Client: The target is a PilZ domain-containing protein from Psychromonas: MFFAPDDKRSFQRMELELPIEITKGTVAVKGICKDLSSTGMLITFSDTRLHAGDEVHIKLDTSDERFPPLDADATLLRVDEQEIGFSAAVNFITLK

The starting minibinder is: MSDREEMRAISILADVNMVEAEEILERHGGPVAGVVSRLRGIRARIKREMRRRRPSLRRLRRLHREFEAELAELERLDRRLRQ

Computed backbone of the complex, before any changes:
């Protein structure tokens, strides 16, 4: 019997496809949130102007009323090149 | 992040993941109904805790862990049923 939790950044969470808008200054980039946790997100996007270390603002980009408003200031922790576009781990700074 | 922000994040996560859970129930029906029913219950408990005068982060973290465990089970069932 185990009482200590594993690191559960967990490949076992359900995958999402939430449209988001990522803003850095005057640059606004459309993207997708693929995974969401209490401390951050995994996102995908195509624009080359977002880099690791960037501080960004992220909003949910949907009119679907089932979803709560999602509005955060965050840091891109890393950006990985994919076959198409980029994948990034994001850590929340402030979550409204 | 402050305790208040974490509590809000837990509430948001329950809402977001519940939308997907209801879609999975729509796809598969009976085989996932029990897990989805339990997810609804845990979400209701999270929302009730958030409405208290002094919500407890300790209780919300526990509820969140319970919610995540049921989500993992739901994902396993969904994956199996799509084969």
């Amino acid at each position: 019997m185990f009482f200590a939790p594993d690191d559960k950044r967990s490949f076992q969470r359900m995958e999402l496809e939430l449209p988001i808008e990522i803003t850095k200054g005057t640059v606004a980039v459309k993207g997708i949130c693929k995974d969401l946790s209490s401390t951050g997100m995994l996102i995908t996007f195509s624009d080359t102007r977002l880099h690791a270390g960037d501080e960004v603002h992220i909003k949910l980009d949907t009119s679907d009323e089932r979803f709560p408003p999602l509005d955060a200031d965050a840091t891109l922790l890393r950006v990985d090149e994919q076959e198409i576009g980029f994948s990034a781990a994001v850590n929340f700074i402030t979550l409204k | 992040m402050s305790d208040r922000e974490e509590m809000r994040a837990i509430s948001i996560l329950a809402d977001v993941n519940m939308v997907e859970a209801e879609e999975i129930l729509e796809r598969h029906g009976g085989p996932v109904a029990g897990v989805v029913s339990r997810l609804r219950g845990i979400r209701a408990r999270i929302k009730r805790e958030m409405r208290r005068r002094r919500p407890s982060l300790r209780r919300l973290r526990r509820l969140h862990r319970e919610f995540e465990a049921e989500l993992a089970e739901l994902e396993r069932l969904d994956r199996r049923l799509r084969q």

Consultant: All structures and binding outcomes here are computational predictions, not measurements.

Client: True or false: the binder's Ile24→Phe/Leu71→Lys variant binds less tightly than the starting design.

Consultant: False; predicted binding is roughly equal, so the start remains our template, the best design so far. Both positions largely let go of target Met14, while binder Glu20 gains contact with target Leu16, perhaps compensating.

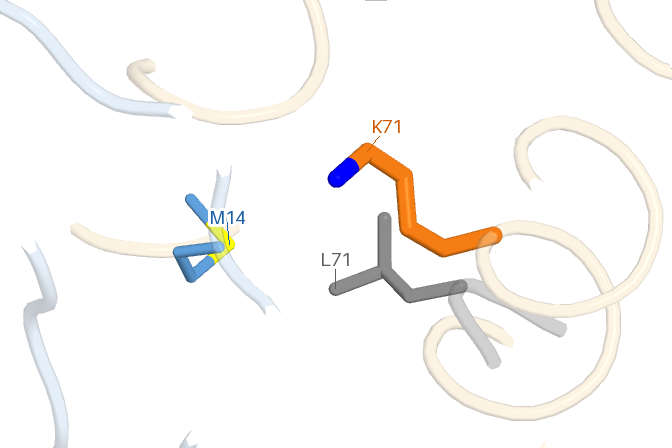
Leu71→Lys beside target Met14, with the old side chain gray, the new one orange and the target blue. Throughout, dashed lines are the polar contacts of just the one model drawn; only those that persist from model to model count as bonds in the text.

Client: So if I introduce Glu5→Asp, does binding go down?

Consultant: No, it is predicted to go up, and this becomes the template. In the binder's first helix, the shorter side chain keeps its charge but rests against target Leu95 instead of Thr94, possibly a better fit against that strand.

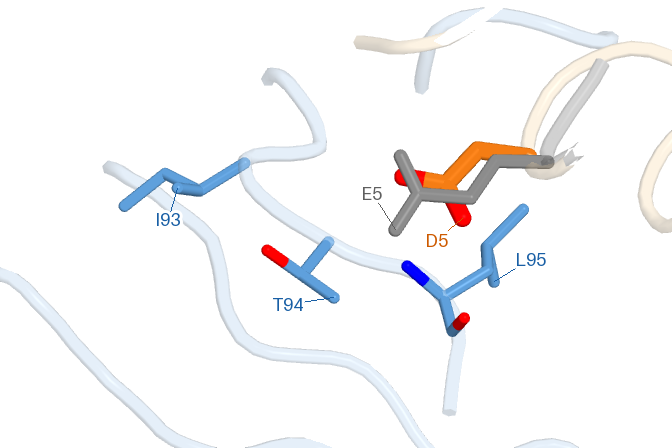
Glu5→Asp with target Ile93, Thr94 and Leu95.

Client: Does Ala72→Ser make this binder stickier?

Consultant: No, about equally sticky in the model, so alanine stays. In the third helix, serine trades contact with target Phe11 for a hydrogen bond to the Gln12 backbone. Other contacts form, but binder Glu75 loses its bond to the target's Met14 backbone.

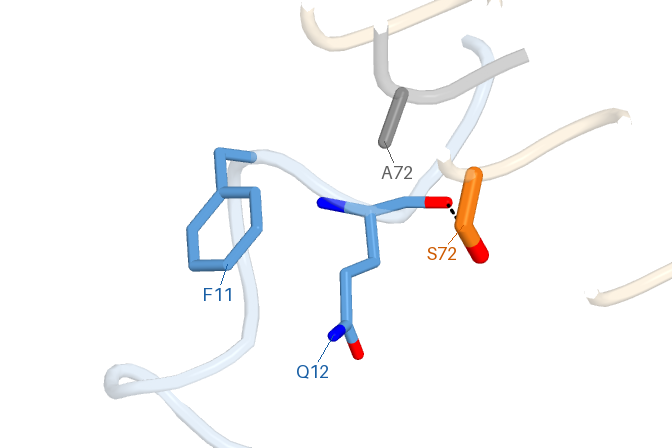
Ala72→Ser with target Phe11 and Gln12.

Client: True or false: Met1→Trp/Asp15→Met binds less tightly than the template.

Consultant: True, it is predicted to bind less tightly. The original residues touch target Phe92 and Pro68, respectively. The variant cannot be placed reliably on the target, so contacts offer no explanation.

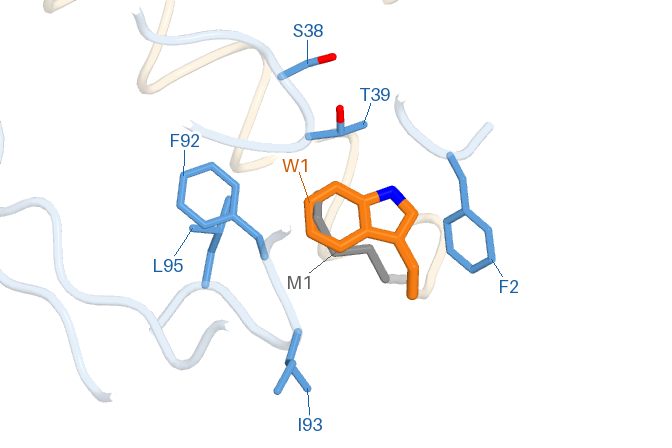
Met1→Trp with target residues including Phe92, Ile93 and Leu95.

Client: If I introduce Glu6→Met/Glu23→Leu, does binding go down?

Consultant: Yes, predicted binding drops sharply. Binder Glu6 only grazes target Ser38, but Glu23 forms a salt bridge with target Arg66, which leucine cannot do. That loss is a plausible cause, though both residues change and the variant's placement is uncertain.

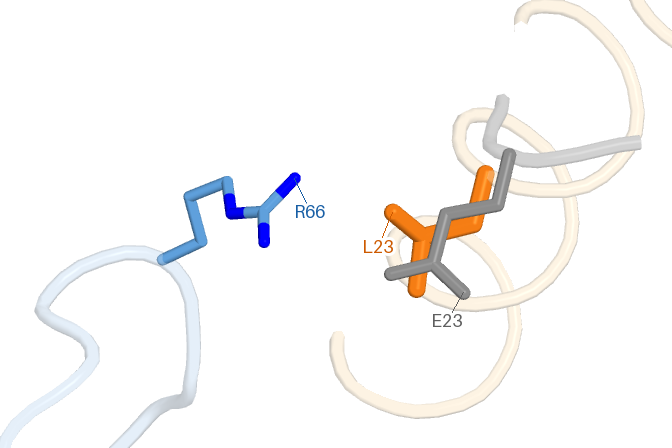
Glu23→Leu with target Arg66.

Client: Does Ala9→Ile make it stickier?

Consultant: No, it is modelled as about equally sticky, and the template stands. Isoleucine keeps alanine's contact with target Ser38 and also reaches Phe92 and Leu95, while binder Ala72 leaves target Phe11. Extra hydrophobic contact does not always bring a gain.

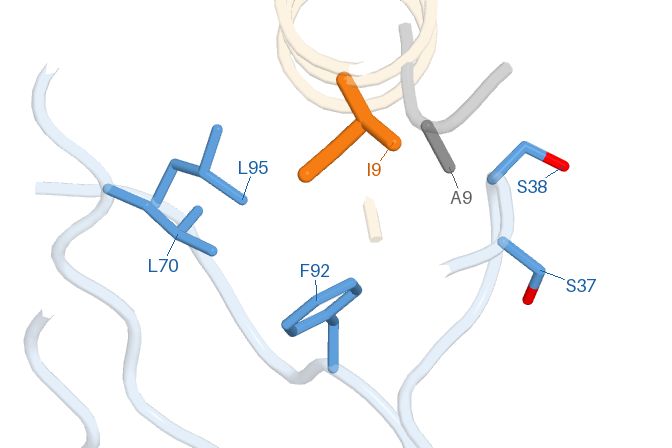
Ala9→Ile with target residues including Ser38, Phe92 and Leu95.

Client: True or false: Glu20→Leu binds less tightly than the template.

Consultant: False; it is predicted to bind more tightly, and the substitution is kept. This first-helix position retains target Met14 and adds Leu16. Those nonpolar neighbours probably suit leucine better than a charged carboxylate.

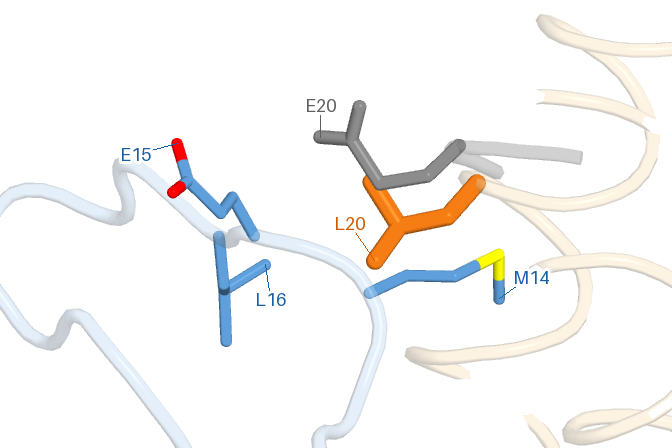
Glu20→Leu with target Met14, Glu15 and Leu16.

Client: And with Val19→Leu next door, does binding go down?

Consultant: Yes, it drops steeply in the prediction. Leucine still touches target Arg66 and Phe67, but binder Val16 loses target Leu36 and Phe67, and binder Glu23 loses its salt bridge. The longer side chain may crowd its neighbours out of position.

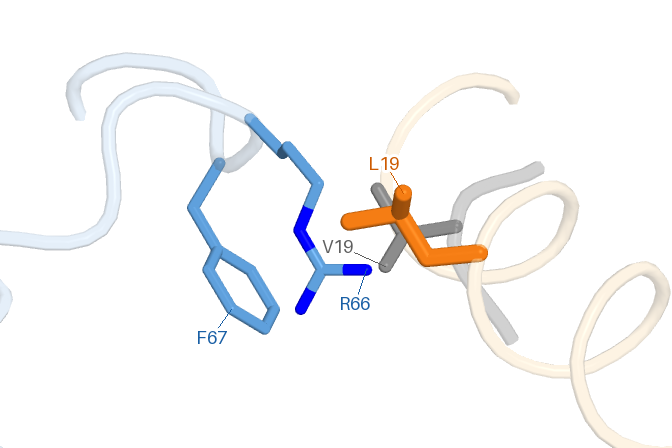
Val19→Leu with target Arg66 and Phe67.

Client: Does Leu13→Val/Leu71→Trp make the binder stickier?

Consultant: Yes, stickier by prediction, so both enter the template. Valine keeps contact with target Leu36 and Ser37 using less bulk, while tryptophan lies against target Met14, which leucine only brushed. This design alone cannot divide the credit.

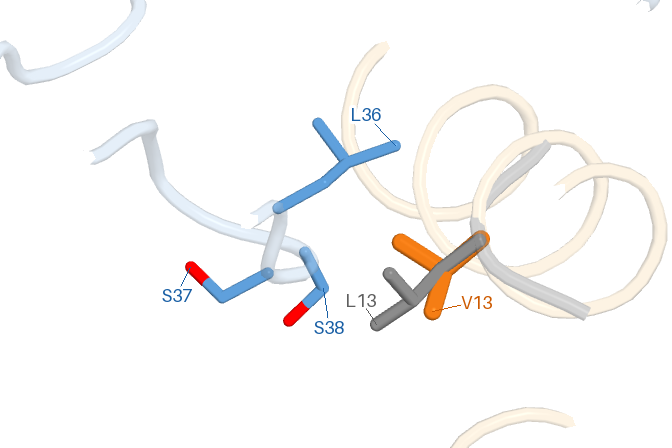
Leu13→Val with target Leu36, Ser37 and Ser38.

Client: True or false: Glu68→Ala binds less tightly than that template.

Consultant: False; computed binding is roughly equal, so glutamate stays. It has no stable target partner, whereas alanine at this third-helix position meets target Gln12 and Met14, apparently to little benefit.

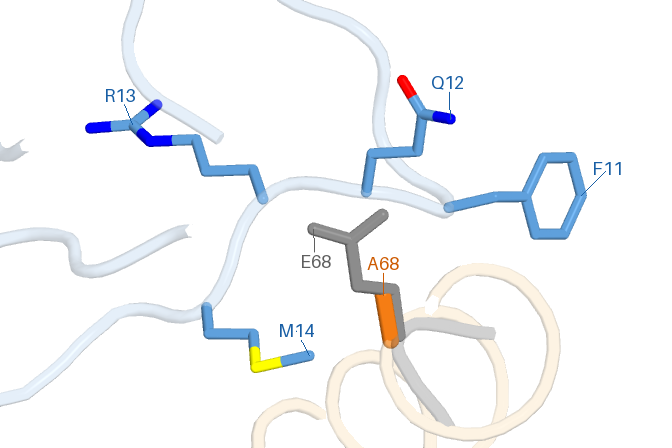
Glu68→Ala with target Phe11 through Met14, the old binder overlaid on the new pose.

Client: If I introduce Val16→Ile/Asp78→Leu, does binding go down?

Consultant: No, predicted binding goes up greatly, and both are carried forward. The binder shifts, and its Ile16 keeps target Leu36, Phe67 and Pro68 while exchanging Leu16 for Leu60 and Leu70. Binder position 78, which hardly reached target Met14, now rests on target Leu16. Binder Asn17 also gains a hydrogen bond to the target's Leu36 backbone. Fuller coverage of hydrophobic surface probably helps, though neither substitution is tested alone.

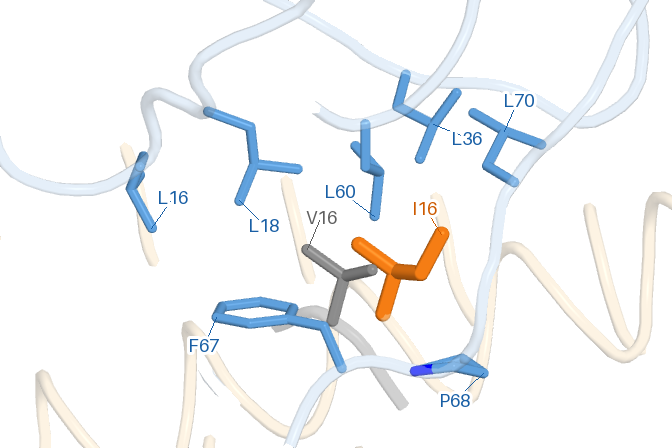
Val16→Ile with target residues including Leu36, Leu60, Phe67 and Leu70.

Client: Does Glu23→Trp/Arg27→His make it stickier?

Consultant: No, it is predicted to be less sticky. In the template, Glu23 forms salt bridges with target Arg13 and Arg66, and Arg27 with target Glu15. Both new rings settle on target Phe11 instead, seemingly a poor exchange for paired charges.

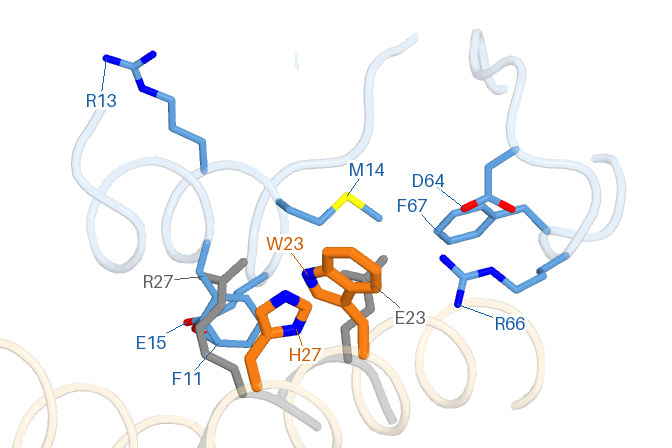
Glu23→Trp/Arg27→His with target residues including Phe11, Arg13, Glu15 and Arg66.

Client: True or false: Val13→Gln/Arg27→Asn binds less tightly than the template.

Consultant: True, far less tightly in the model. Glutamine adds a hydrogen bond to the target's Leu36 backbone, but binder Asn17 loses its own. The binder moves, its Ile16 leaves target Leu60 and Leu70, and Asn27 gives up the salt bridge to target Glu15. Either substitution could be responsible.

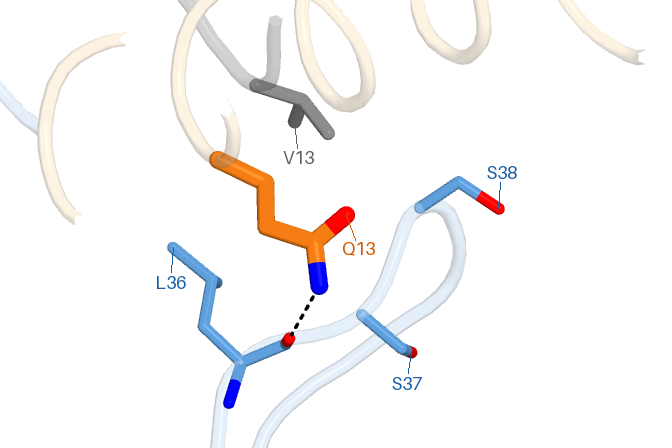
Val13→Gln with target Leu36, Ser37 and Ser38.

Client: So with Val13→Leu alone, does binding go down?

Consultant: Yes, predicted binding falls a long way. Both residues touch target Leu36 and Ser37, but with leucine the binder shifts: its Ile16 loses target Leu60 and Leu70, and its Ala9 loses target Leu95. In this template, compact valine seems to let the helix seat more closely.

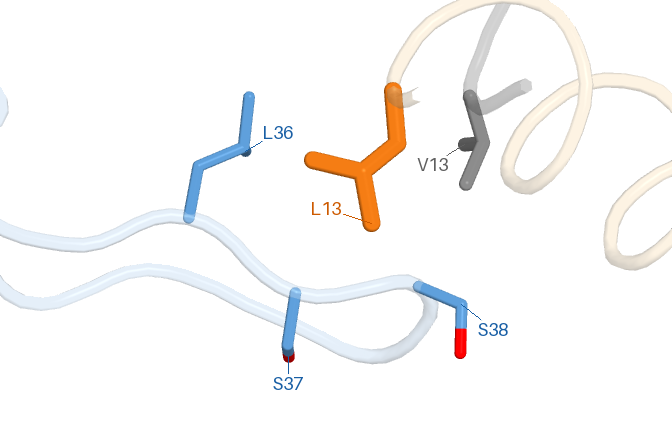
Val13→Leu with target Leu36, Ser37 and Ser38.

Client: Does Leu20→Trp/His64→Thr make the binder stickier?

Consultant: No, it is expected to be much less sticky. In a shifted pose, tryptophan keeps target Leu16 and Phe67 but swaps Leu18 for Glu17. In the third helix, threonine loses histidine's packing on target Ser37 and Ser38 and its hydrogen bonds to Ser38. Added bulk, lost bonds or both may be to blame.

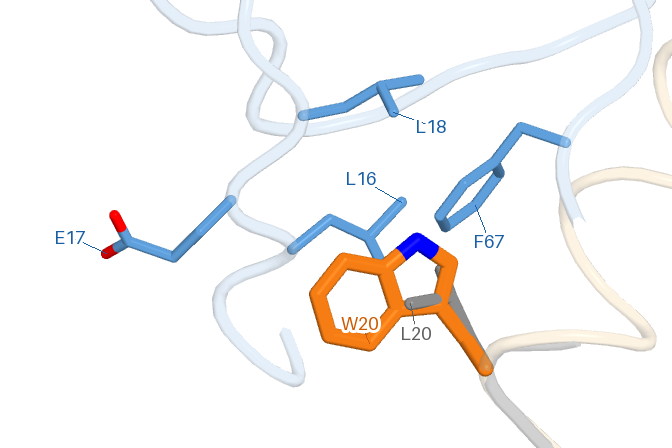
Leu20→Trp with target Leu16, Glu17, Leu18 and Phe67, the old binder overlaid on the new pose.

Client: True or false: Ile24→Tyr binds less tightly than the template.

Consultant: True, and the predicted loss is large. Isoleucine touches target Glu15 and Leu16, while tyrosine keeps only Glu15. Binder Asn17 also loses its hydrogen bond, and Glu23 its bridge to target Arg13. Phenylalanine was tolerated here in the earlier double substitution, so the trouble may be the hydroxyl or this template's different fit.

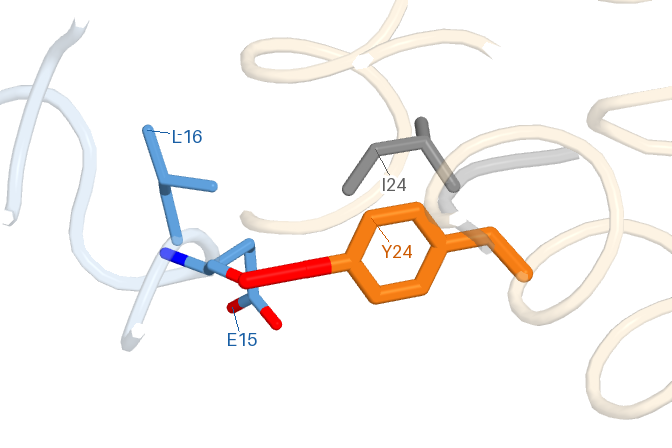
Ile24→Tyr with target Glu15 and Leu16.

Client: If I introduce Ile10→Tyr/Glu23→Gln, does binding go down?

Consultant: Yes, computed binding drops heavily. Position 10 still touches target Ser38, but neutral glutamine loses the salt bridges to target Arg13 and Arg66. The binder shifts, drawing its Ile16 off target Leu60 and Leu70. The missing charge is a likely contributor, though tyrosine's bulk could matter too.

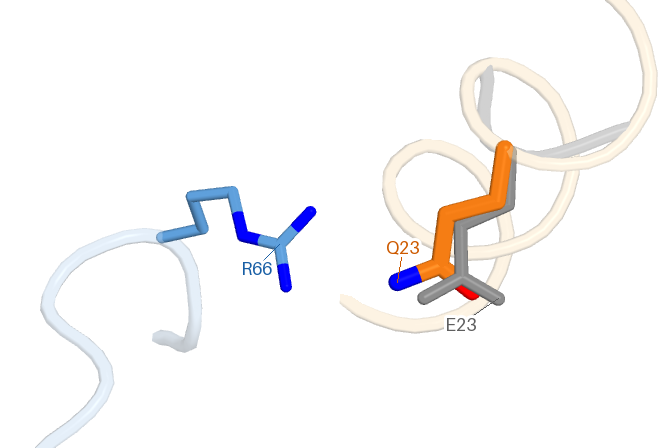
Glu23→Gln with target Arg66, the old binder overlaid on the new pose.

Client: Which design is best overall?

Consultant: The one carrying Glu5→Asp/Leu13→Val/Val16→Ile/Glu20→Leu/Leu71→Trp/Asp78→Leu, predicted to bind far better than the start, with a confidently modelled interface. Its sequence is: MSDRDEMRAISIVADINMVLAEEILERHGGPVAGVVSRLRGIRARIKREMRRRRPSLRRLRRLHREFEAEWAELERLLRRLRQ

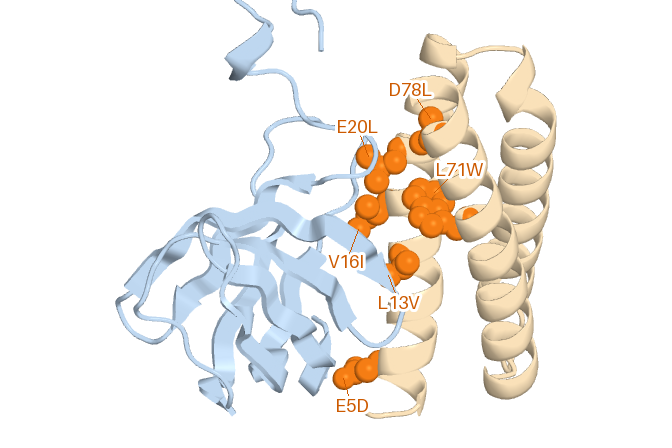
The final complex, with the target pale blue, the binder pale orange and side chains that differ from the start as orange spheres.

Client: What does this target want from a binder?

Consultant: The predictions favor closely sized aliphatic side chains along the first helix. Binder Ile16 sits among target Leu36, Leu60, Phe67, Pro68 and Leu70, and binder Leu20 covers target Leu16, Leu18 and Phe67. The binder's Val13, Val19 and Ile24 flank them, and aspartate is preferred to glutamate at position 5. From the third helix, Trp71 and Leu78 cover target Leu16, though neither is assessed alone.

Around that core, they favor matched polar partners: binder Glu23 with target Arg13 and Arg66, binder Arg27 with target Glu15, and hydrogen bonds from binder Asn17 and His64 to the target's Leu36 backbone and Ser38, respectively.

They argue against leucine at binder position 13 or 19 and tyrosine at 24. Every design that removes the charge at 23 or 27 also fares worse, although always alongside another substitution. Extra contact around target Phe11 and Gln12 brings no predicted gain.